User: How can a nanobody grip a helical surface that mixes greasy side chains with charged and polar ones? The target is the Hpt domain-containing protein from Pseudotabrizicola.

Target: MIDWQIANDLKQAIGPEVFEEVVTVFFQETDSTLNRLLGATTADAMKSELHFMKGSALNLGFSDLAQICQRLESRAEAGESDLPLAQVKTIYSASQDEFSRRRAEMIA

Starting nanobody: QVQLVESGGGLVQAGGSLRLSCAASGFSIEDGFVYWYRQAPGKEREWVAAIFSRFGITEYADSVKGRFTISRDNAKNTVYLQMNSLKPEDTAVYYCYVLGEGPYWGQGTQVTVSA

Predicted starting complex, target first:
Amino acid sequence: MIDWQIANDLKQAIGPEVFEEVVTVFFQETDSTLNRLLGATTADAMKSELHFMKGSALNLGFSDLAQICQRLESRAEAGESDLPLAQVKTIYSASQDEFSRRRAEMIA
Amino acid sequence: QVQLVESGGGLVQAGGSLRLSCAASGFSIEDGFVYWYRQAPGKEREWVAAIFSRFGITEYADSVKGRFTISRDNAKNTVYLQMNSLKPEDTAVYYCYVLGEGPYWGQGTQVTVSA
């Protein structure tokens, strides 16, 4: 679910304090984006929200989330609006759980 | 394929200003994370500034806070670094960087600040 090399490389590059701020903002904004995505009714709106979520996910190493966002973004770009958006929520929730568990273990 | 092209470097006297540009293709700066790094001769590459996503969140290294401003122009798919009150210590090759599906670096642009 998570590419931890990407997440750790980011933390090393920008430092732990800035990294924690980025992670906090990522969760807040992804929660908001997911809510808008699940309420979207047009392919253009879905494309926009999926594209944003994909970009954020790639930077944090949320690889499975990025992959589903990319696949659904491509379909929305082709004009499809009947998309299985609940899959995005499922993958995001599982990825959040993995991230939280791994982080808690490293702190202990 | 992602390509990043930096421009706007040059020679400037201490206290002066420069604006760097990072033009991107194959990557949307509107929805991605874009970083500036720099590398002085004989030193390791260091992070300078970042702009995070459409939310307009910007972060800076302590050494440049208050002097440098990162910004973007989504229509041109370009990120800028406005560098004010330049010091000789700011002399370096400046790189833009995006992660995407792999690490992507530009070729760099030289900034030289004379005393």
């Amino acid at each position: 679910m998570i590419d931890w090399q990407i997440a750790n490389d980011l933390k090393q590059a920008i430092g732990p304090e800035v990294f924690e701020e980025v992670v906090t903002v990522f969760f807040q904004e992804t929660d908001s984006t997911l809510n808008r995505l699940l309420g979207a009714t047009t392919a253009d709106a879905m494309k926009s929200e999926l594209h944003f979520m994909k970009g954020s996910a790639l930077n944090l190493g949320f690889s499975d989330l990025a992959q589903i966002c990319q696949r659904l973004e491509s379909r929305a770009e082709a004009g499809e609006s009947d998309l299985p958006l609940a899959q995005v929520k499922t993958i995001y929730s599982a990825s959040q759980d993995e991230f939280s568990r791994r982080r808690a273990e490293m702190i202990a | 394929q992602v390509q990043l092209v930096e421009s706007g470097g040059g020679l400037v006297q201490a206290g002066g200003s420069l604006r760097l540009s990072c033009a991107a293709s194959g990557f949307s700066i509107e929805d991605g994370f874009v970083y500036w790094y720099r590398q002085a001769p004989g030193k390791e590459r260091e992070w300078v500034a970042a702009i995070f996503s459409r939310f307009g969140i910007t972060e800076y290294a302590d050494s440049v806070k208050g002097r440098f401003t990162i910004s973007r122009d989504n229509a041109k798919n370009t990120v800028y670094l406005q560098m004010n009150s330049l010091k000789p210590e700011d002399t370096a090759v400046y790189y833009c960087y995006v992660l995407g599906e792999g690490p992507y670096w530009g070729q760099g642009t030289q900034v030289t600040v004379s005393a």

Advisor: It must cover the greasy parts without stranding polar groups away from water. Everything said here about binding comes from computed structures, not measurements. Numbering is sequential along each chain, not by antibody convention. Each step alters the binder and is judged against the parent sequence, the best so far.

User: Should I expect lysine in place of Tyr35, in CDR1, to boost binding?

Advisor: No, a decline is predicted. Tyr35 lies against target Leu10 and hydrogen-bonds to target Asn59, while the variant finds no reliable placement. A flexible, charged chain probably cannot replace that ring.

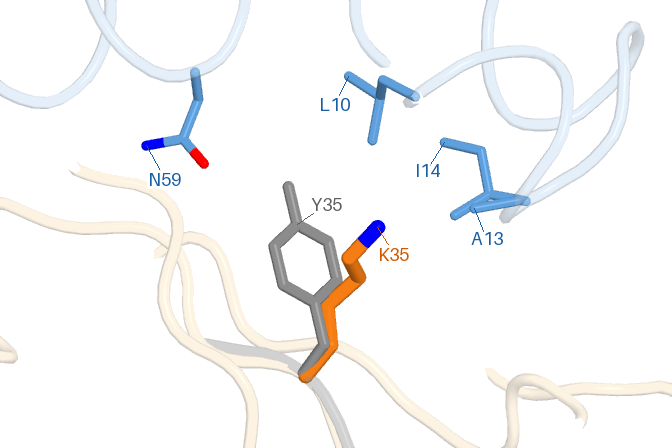
Lysine (orange) in place of Tyr35 (gray), overlaid on the parent's pose, with target Leu10 and Asn59 in blue. Only one of the repeated predictions is pictured each time, with dashes for its possible hydrogen bonds; the text counts only contacts that most of the models share.

User: Are tyrosine in place of Phe33, in CDR1, and threonine in place of Ser53, in CDR2, tolerated?

Advisor: No, predicted affinity falls. Phe33 rests on target Val22 and Asn59, and Ser53 has no lasting contact. The variant's pose is uncertain, and either the added hydroxyl or the added methyl could be responsible.

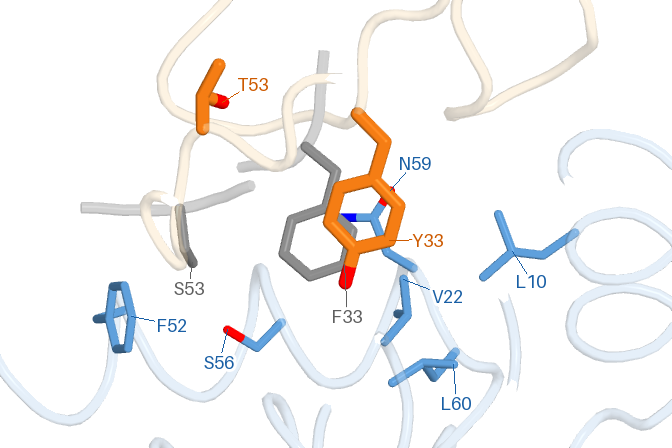
Tyrosine at 33 and threonine at 53, near target Val22 and Asn59.

User: True or false: aspartate in place of the binder's Phe52, in CDR2, would cost some binding.

Advisor: True, the models indicate a loss. The ring covers target Val22, and without it no convincing complex emerges. A carboxylate likely suits that greasy spot poorly.

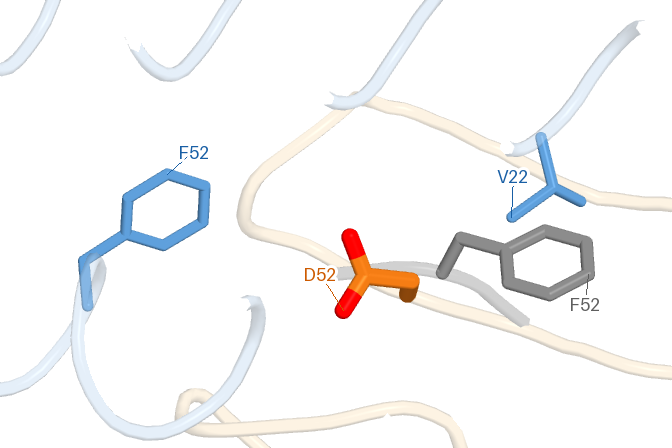
Aspartate at 52, overlaid on the parent's pose, near target Val22.

User: Were the binder to carry glutamine in place of Phe33, how would it fare?

Advisor: Likely worse than the parent sequence. The ring against target Val22 and Asn59 is gone and the pose becomes doubtful, suggesting that this position needs a broad nonpolar face.

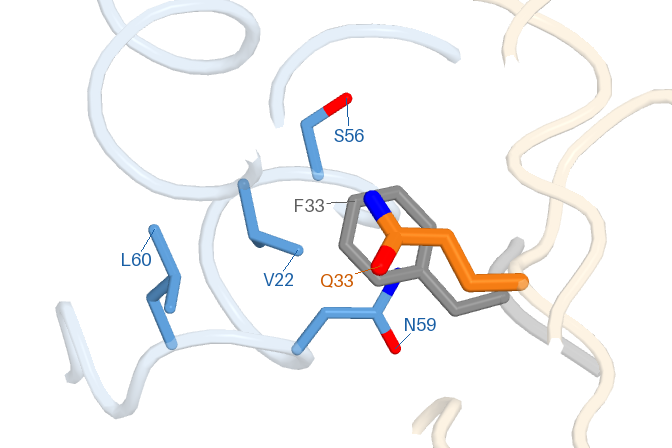
Glutamine at 33, near target Val22 and Asn59.

User: Should I expect serine in place of Phe55, in CDR2, to strengthen binding?

Advisor: Yes, a boost is predicted. Phenylalanine merely leans on target Glu29, whereas serine hydrogen-bonds to it, plausibly a better match for a carboxylate. Binder Ser53 also bonds to Glu29, Arg54 forms a salt bridge with target Glu49, and Tyr35 reaches target Ile14. Ser55 is kept.

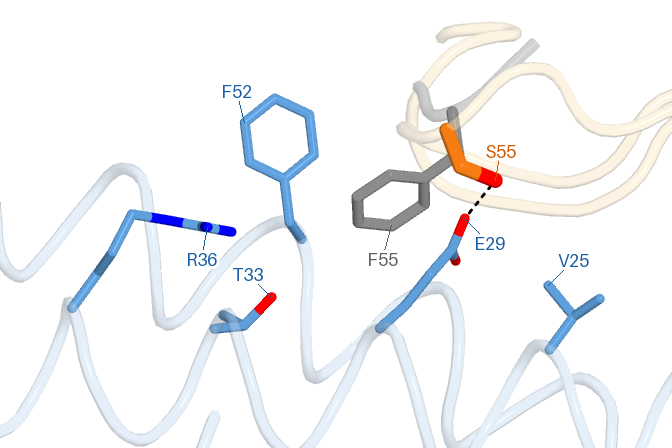
Serine at 55, beside target Glu29.

User: Is tryptophan in place of Phe33 tolerated without loss of affinity?

Advisor: Yes, and modelled affinity even improves. The larger ring keeps target Val22 and Asn59 and adds Phe26. That coverage apparently outweighs losing Asp31's hydrogen bond to target His51 and Tyr35's contact with target Ile14. Trp33 carries forward.

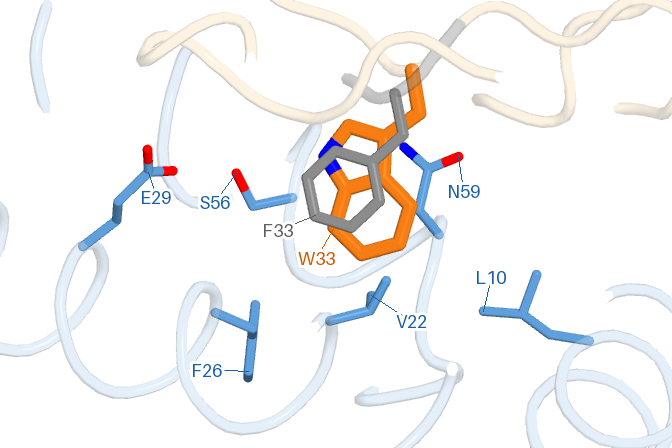
Tryptophan at 33, among target Val22, Phe26 and Asn59.

User: True or false: glutamate in place of Tyr35, with asparagine in place of Ser53, would cost binding.

Advisor: True, weaker binding is expected. Glu35 only grazes target Leu10, which tyrosine covered. Asn53 rests against target Val25 and Glu29 but lacks serine's hydrogen bond. Either loss could matter, despite contacts gained elsewhere.

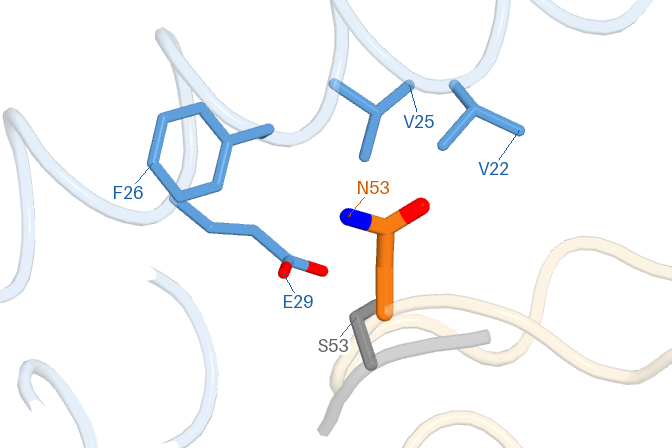
Asparagine at 53, near target Val25 and Glu29.

User: How would the binder fare with phenylalanine in place of Trp33 and aspartate in place of Glu59, in CDR2?

Advisor: Likely far worse, with no dependable pose. Glu59 touches target Val18, though it lies near the like-charged target Glu21. Shortening it may forfeit that packing, while the smaller ring at 33 undoes an earlier gain.

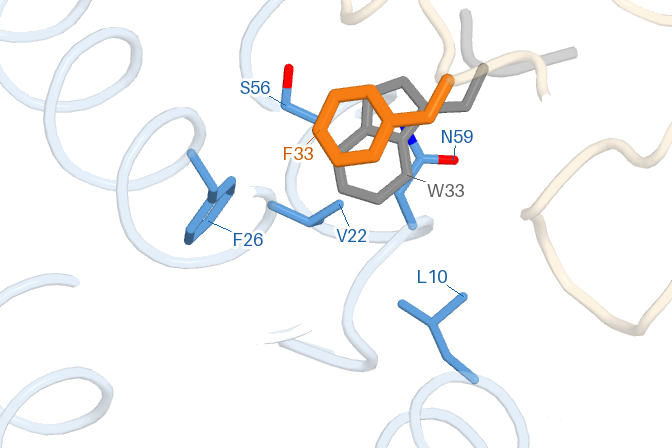
Phenylalanine in place of Trp33, near target Val22 and Phe26.

User: Should I expect glycine in place of Glu101, in CDR3, to boost binding?

Advisor: No, expect about the same. A salt bridge to target Lys54 disappears and contact with target Leu58 fades, while Tyr35 regains its bond to target Asn59. The bridge seems dispensable, but the parent sequence keeps Glu101.

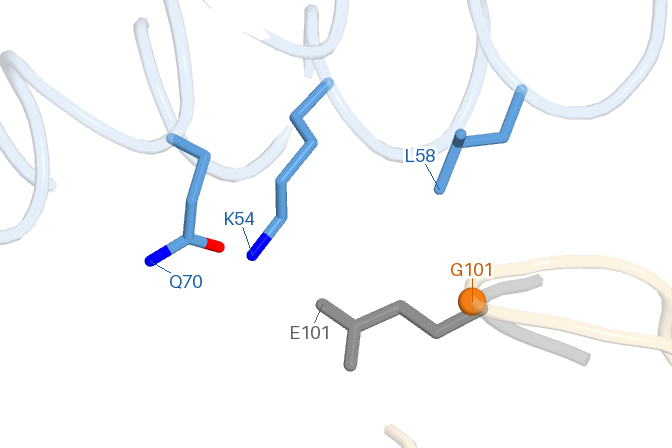
Glycine at 101, near target Lys54 and Leu58.

User: Are glycine in place of Arg54, in CDR2, and aspartate in place of Gly100, in CDR3, tolerated?

Advisor: Yes, and predicted affinity rises. Arg54 packs against target Phe52 but sits near target Arg36, so removing it may relieve repulsion. Asp100, like the glycine, only brushes target Leu58. Trp33 adds target Ser56, and Tyr35 bonds to target Asn59. Both changes stay, their individual effects unresolved.

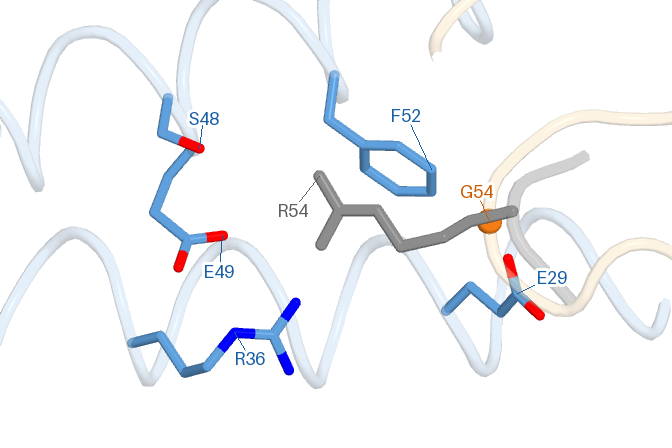
Glycine at 54, near target Arg36 and Phe52.

User: True or false: histidine in place of Asp31, in CDR1, would cost binding.

Advisor: True, and the computed loss is large. Histidine keeps aspartate's contact with target His51 and adds target Phe52, so the contacts do not explain it. Aspartate's size or charge may matter.

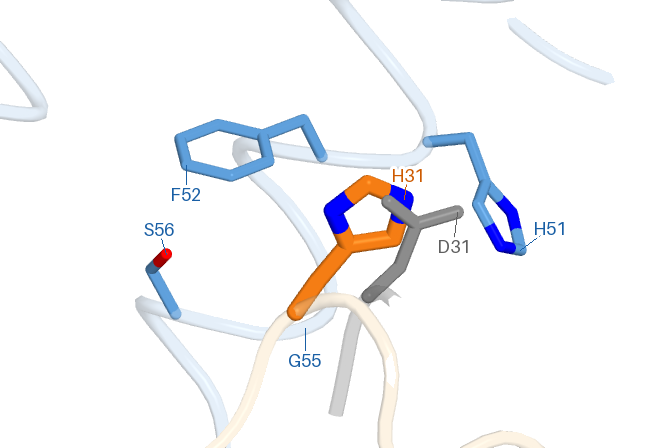
Histidine at 31, near target His51 and Phe52.

User: Were CDR3 to carry histidine in place of Leu99 and valine in place of Asp100, how would the binder fare?

Advisor: Likely much worse. Leu99 lies against target Asn59, Asp100 skims target Leu58, and the variant has no trustworthy pose. Lost leucine packing or lost charge could each contribute.

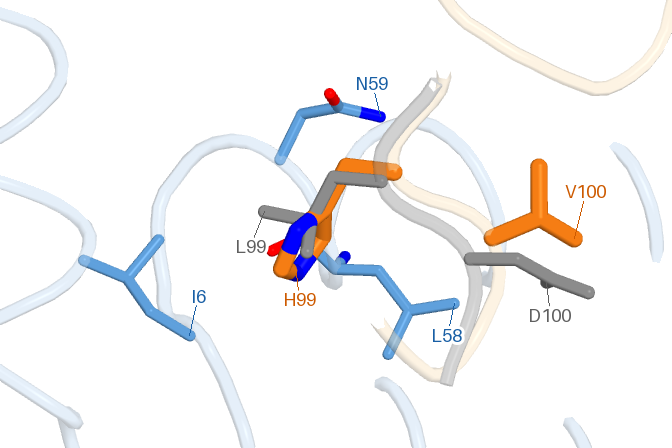
Histidine at 99 and valine at 100, overlaid on the parent's pose, near target Leu58 and Asn59.

User: Should I expect a boost from arginine in place of Ile57, in CDR2, with serine in place of Pro103, in CDR3?

Advisor: Yes, a boost is likely. Arginine's long stem preserves isoleucine's packing on target Val25, and binder Ser53 now meets target Phe52. Neither residue at 103 steadily touches the target. Arginine's charge may suit this acidic region, or serine may relax its loop. Both are kept.

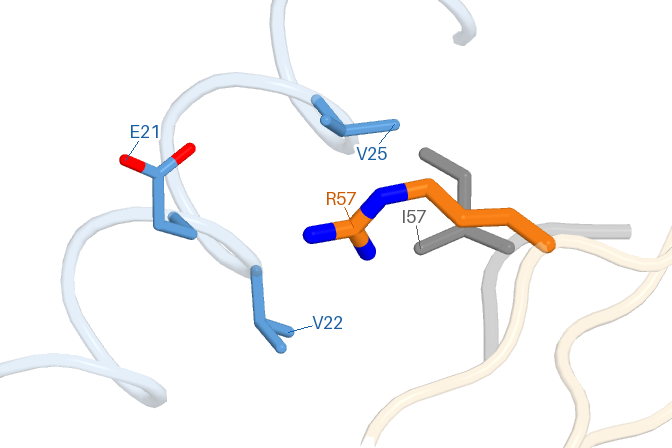
Arginine at 57, near target Glu21 and Val25.

User: Is glycine in place of Ser28, in CDR1, tolerated?

Advisor: No, predicted affinity drops sharply and the pose becomes unreliable. Ser28 has no stable target contact to lose, so perhaps glycine loosens the loop carrying Asp31 and Trp33.

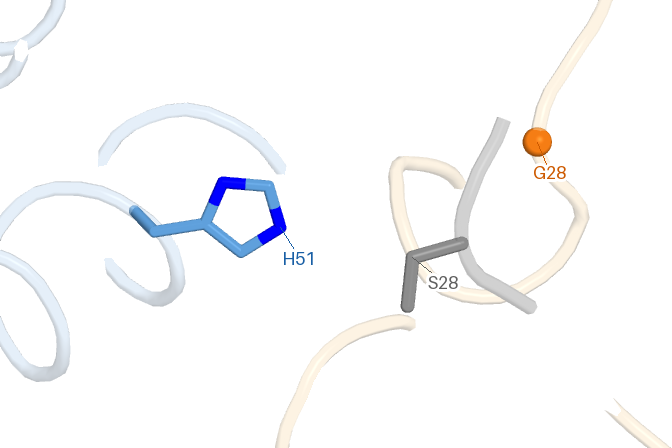
Glycine at 28, with target His51.

User: True or false: tyrosine in place of the binder's Phe52, with methionine in place of Arg57, would cost binding.

Advisor: True, a large loss is predicted. The positions still touch target Val22 and Val25, respectively. Framework Tyr37 loses target Ala13, while Ser55 gains a bond to target Glu29. These small shifts hardly explain the drop, though the added hydroxyl or missing charge might.

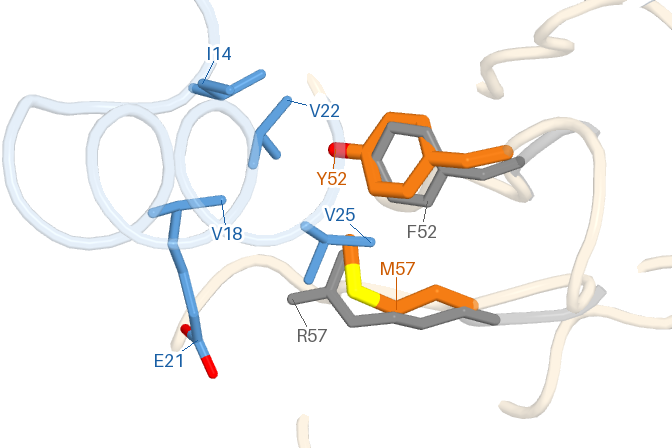
Tyrosine at 52 and methionine at 57, near target Val22 and Val25.

User: How would the binder fare with lysine in place of Arg57?

Advisor: Likely worse than the parent sequence. Lysine forms a salt bridge with target Glu21, and Ser55 bonds to target Glu29, but the packing on target Val25 goes. Positive charge alone appears insufficient here.

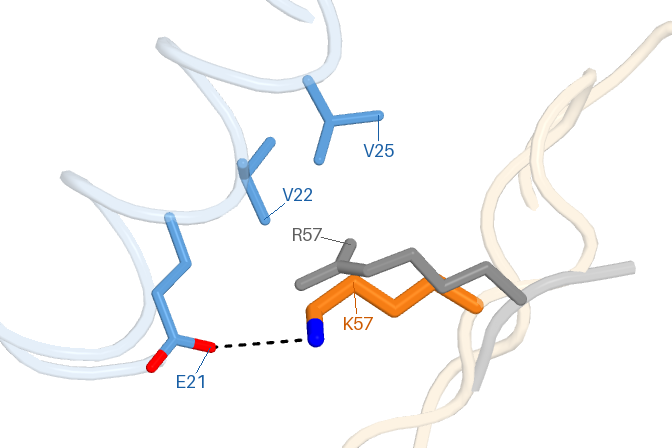
Lysine at 57, near target Glu21 and Val25.

User: Should I expect lysine in place of Asp100, with leucine in place of Glu101, to boost binding?

Advisor: No, expect a steep decline, with no credible pose. Both acids only skim target Leu58, and Glu101 also grazes target Gln70. Turning this acidic pair positive near target Lys54 may be unfavorable, though neither change is isolated.

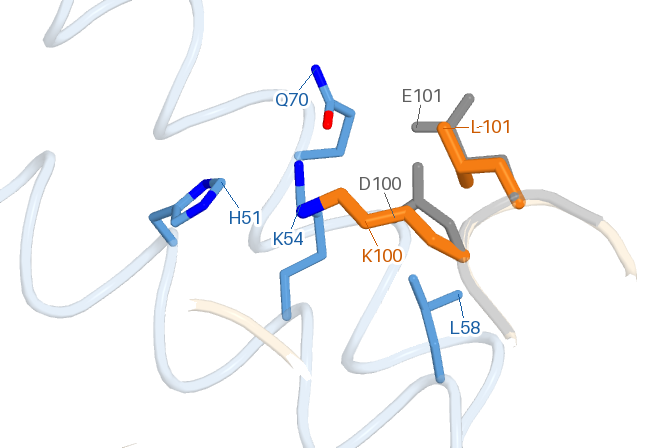
Lysine at 100 and leucine at 101, overlaid on the parent's pose, near target Lys54 and Leu58.

User: Are arginine in place of Tyr35 and threonine in place of Ser53 tolerated?

Advisor: No, modelled affinity falls greatly, and the placement is uncertain. Tyr35 engages target Leu10 and Asn59, while Ser53 touches target Phe52. The result fits the other charged replacements at 35, but threonine may share responsibility.

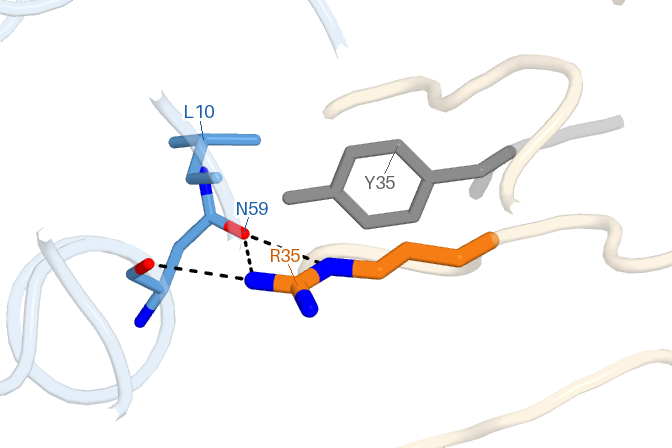
Arginine at 35, near target Leu10 and Asn59.

User: Which design comes out best, and what does this target want?

Advisor: The best carries Trp33, Gly54, Ser55, Arg57, Asp100 and Ser103. It is predicted to bind far better than the start, with a confidently modelled interface.

Final nanobody: QVQLVESGGGLVQAGGSLRLSCAASGFSIEDGWVYWYRQAPGKEREWVAAIFSGSGRTEYADSVKGRFTISRDNAKNTVYLQMNSLKPEDTAVYYCYVLDEGSYWGQGTQVTVSA

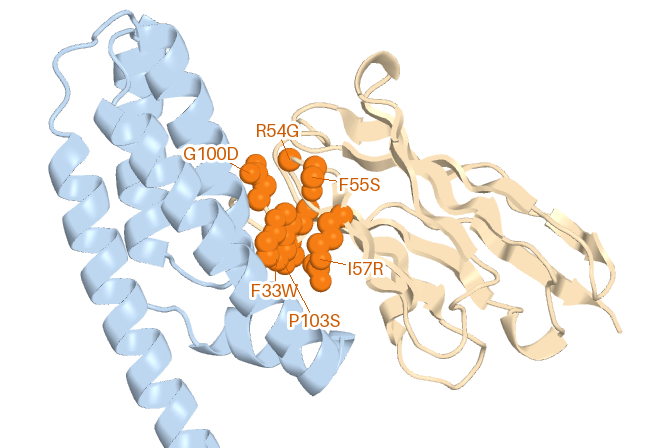
The final complex, with the target pale blue, the binder pale orange and the changed side chains as orange spheres.

The predictions favor an aromatic center: Trp33 across target Val22, Ser56, Asn59 and Leu60, Tyr35 on target Leu10 and bonded to Asn59, and binder Phe52 on target Val22. Framework Tyr37 and Trp47 cover target Ala13, with Trp47 also reaching Ile14, and Leu99 meets target Asn59.

Around that center, they favor small residues at 53 to 55, although Ser55's bonds to target Glu29 come and go. They also favor Asp31 against target His51, arginine's stem on target Val25, Glu59 against target Val18, and an acidic CDR3.

They argue against charge at binder positions 35 and 52, glutamine at 33, histidine at 31, glycine at 28, and trading the packing at 57 for a salt bridge.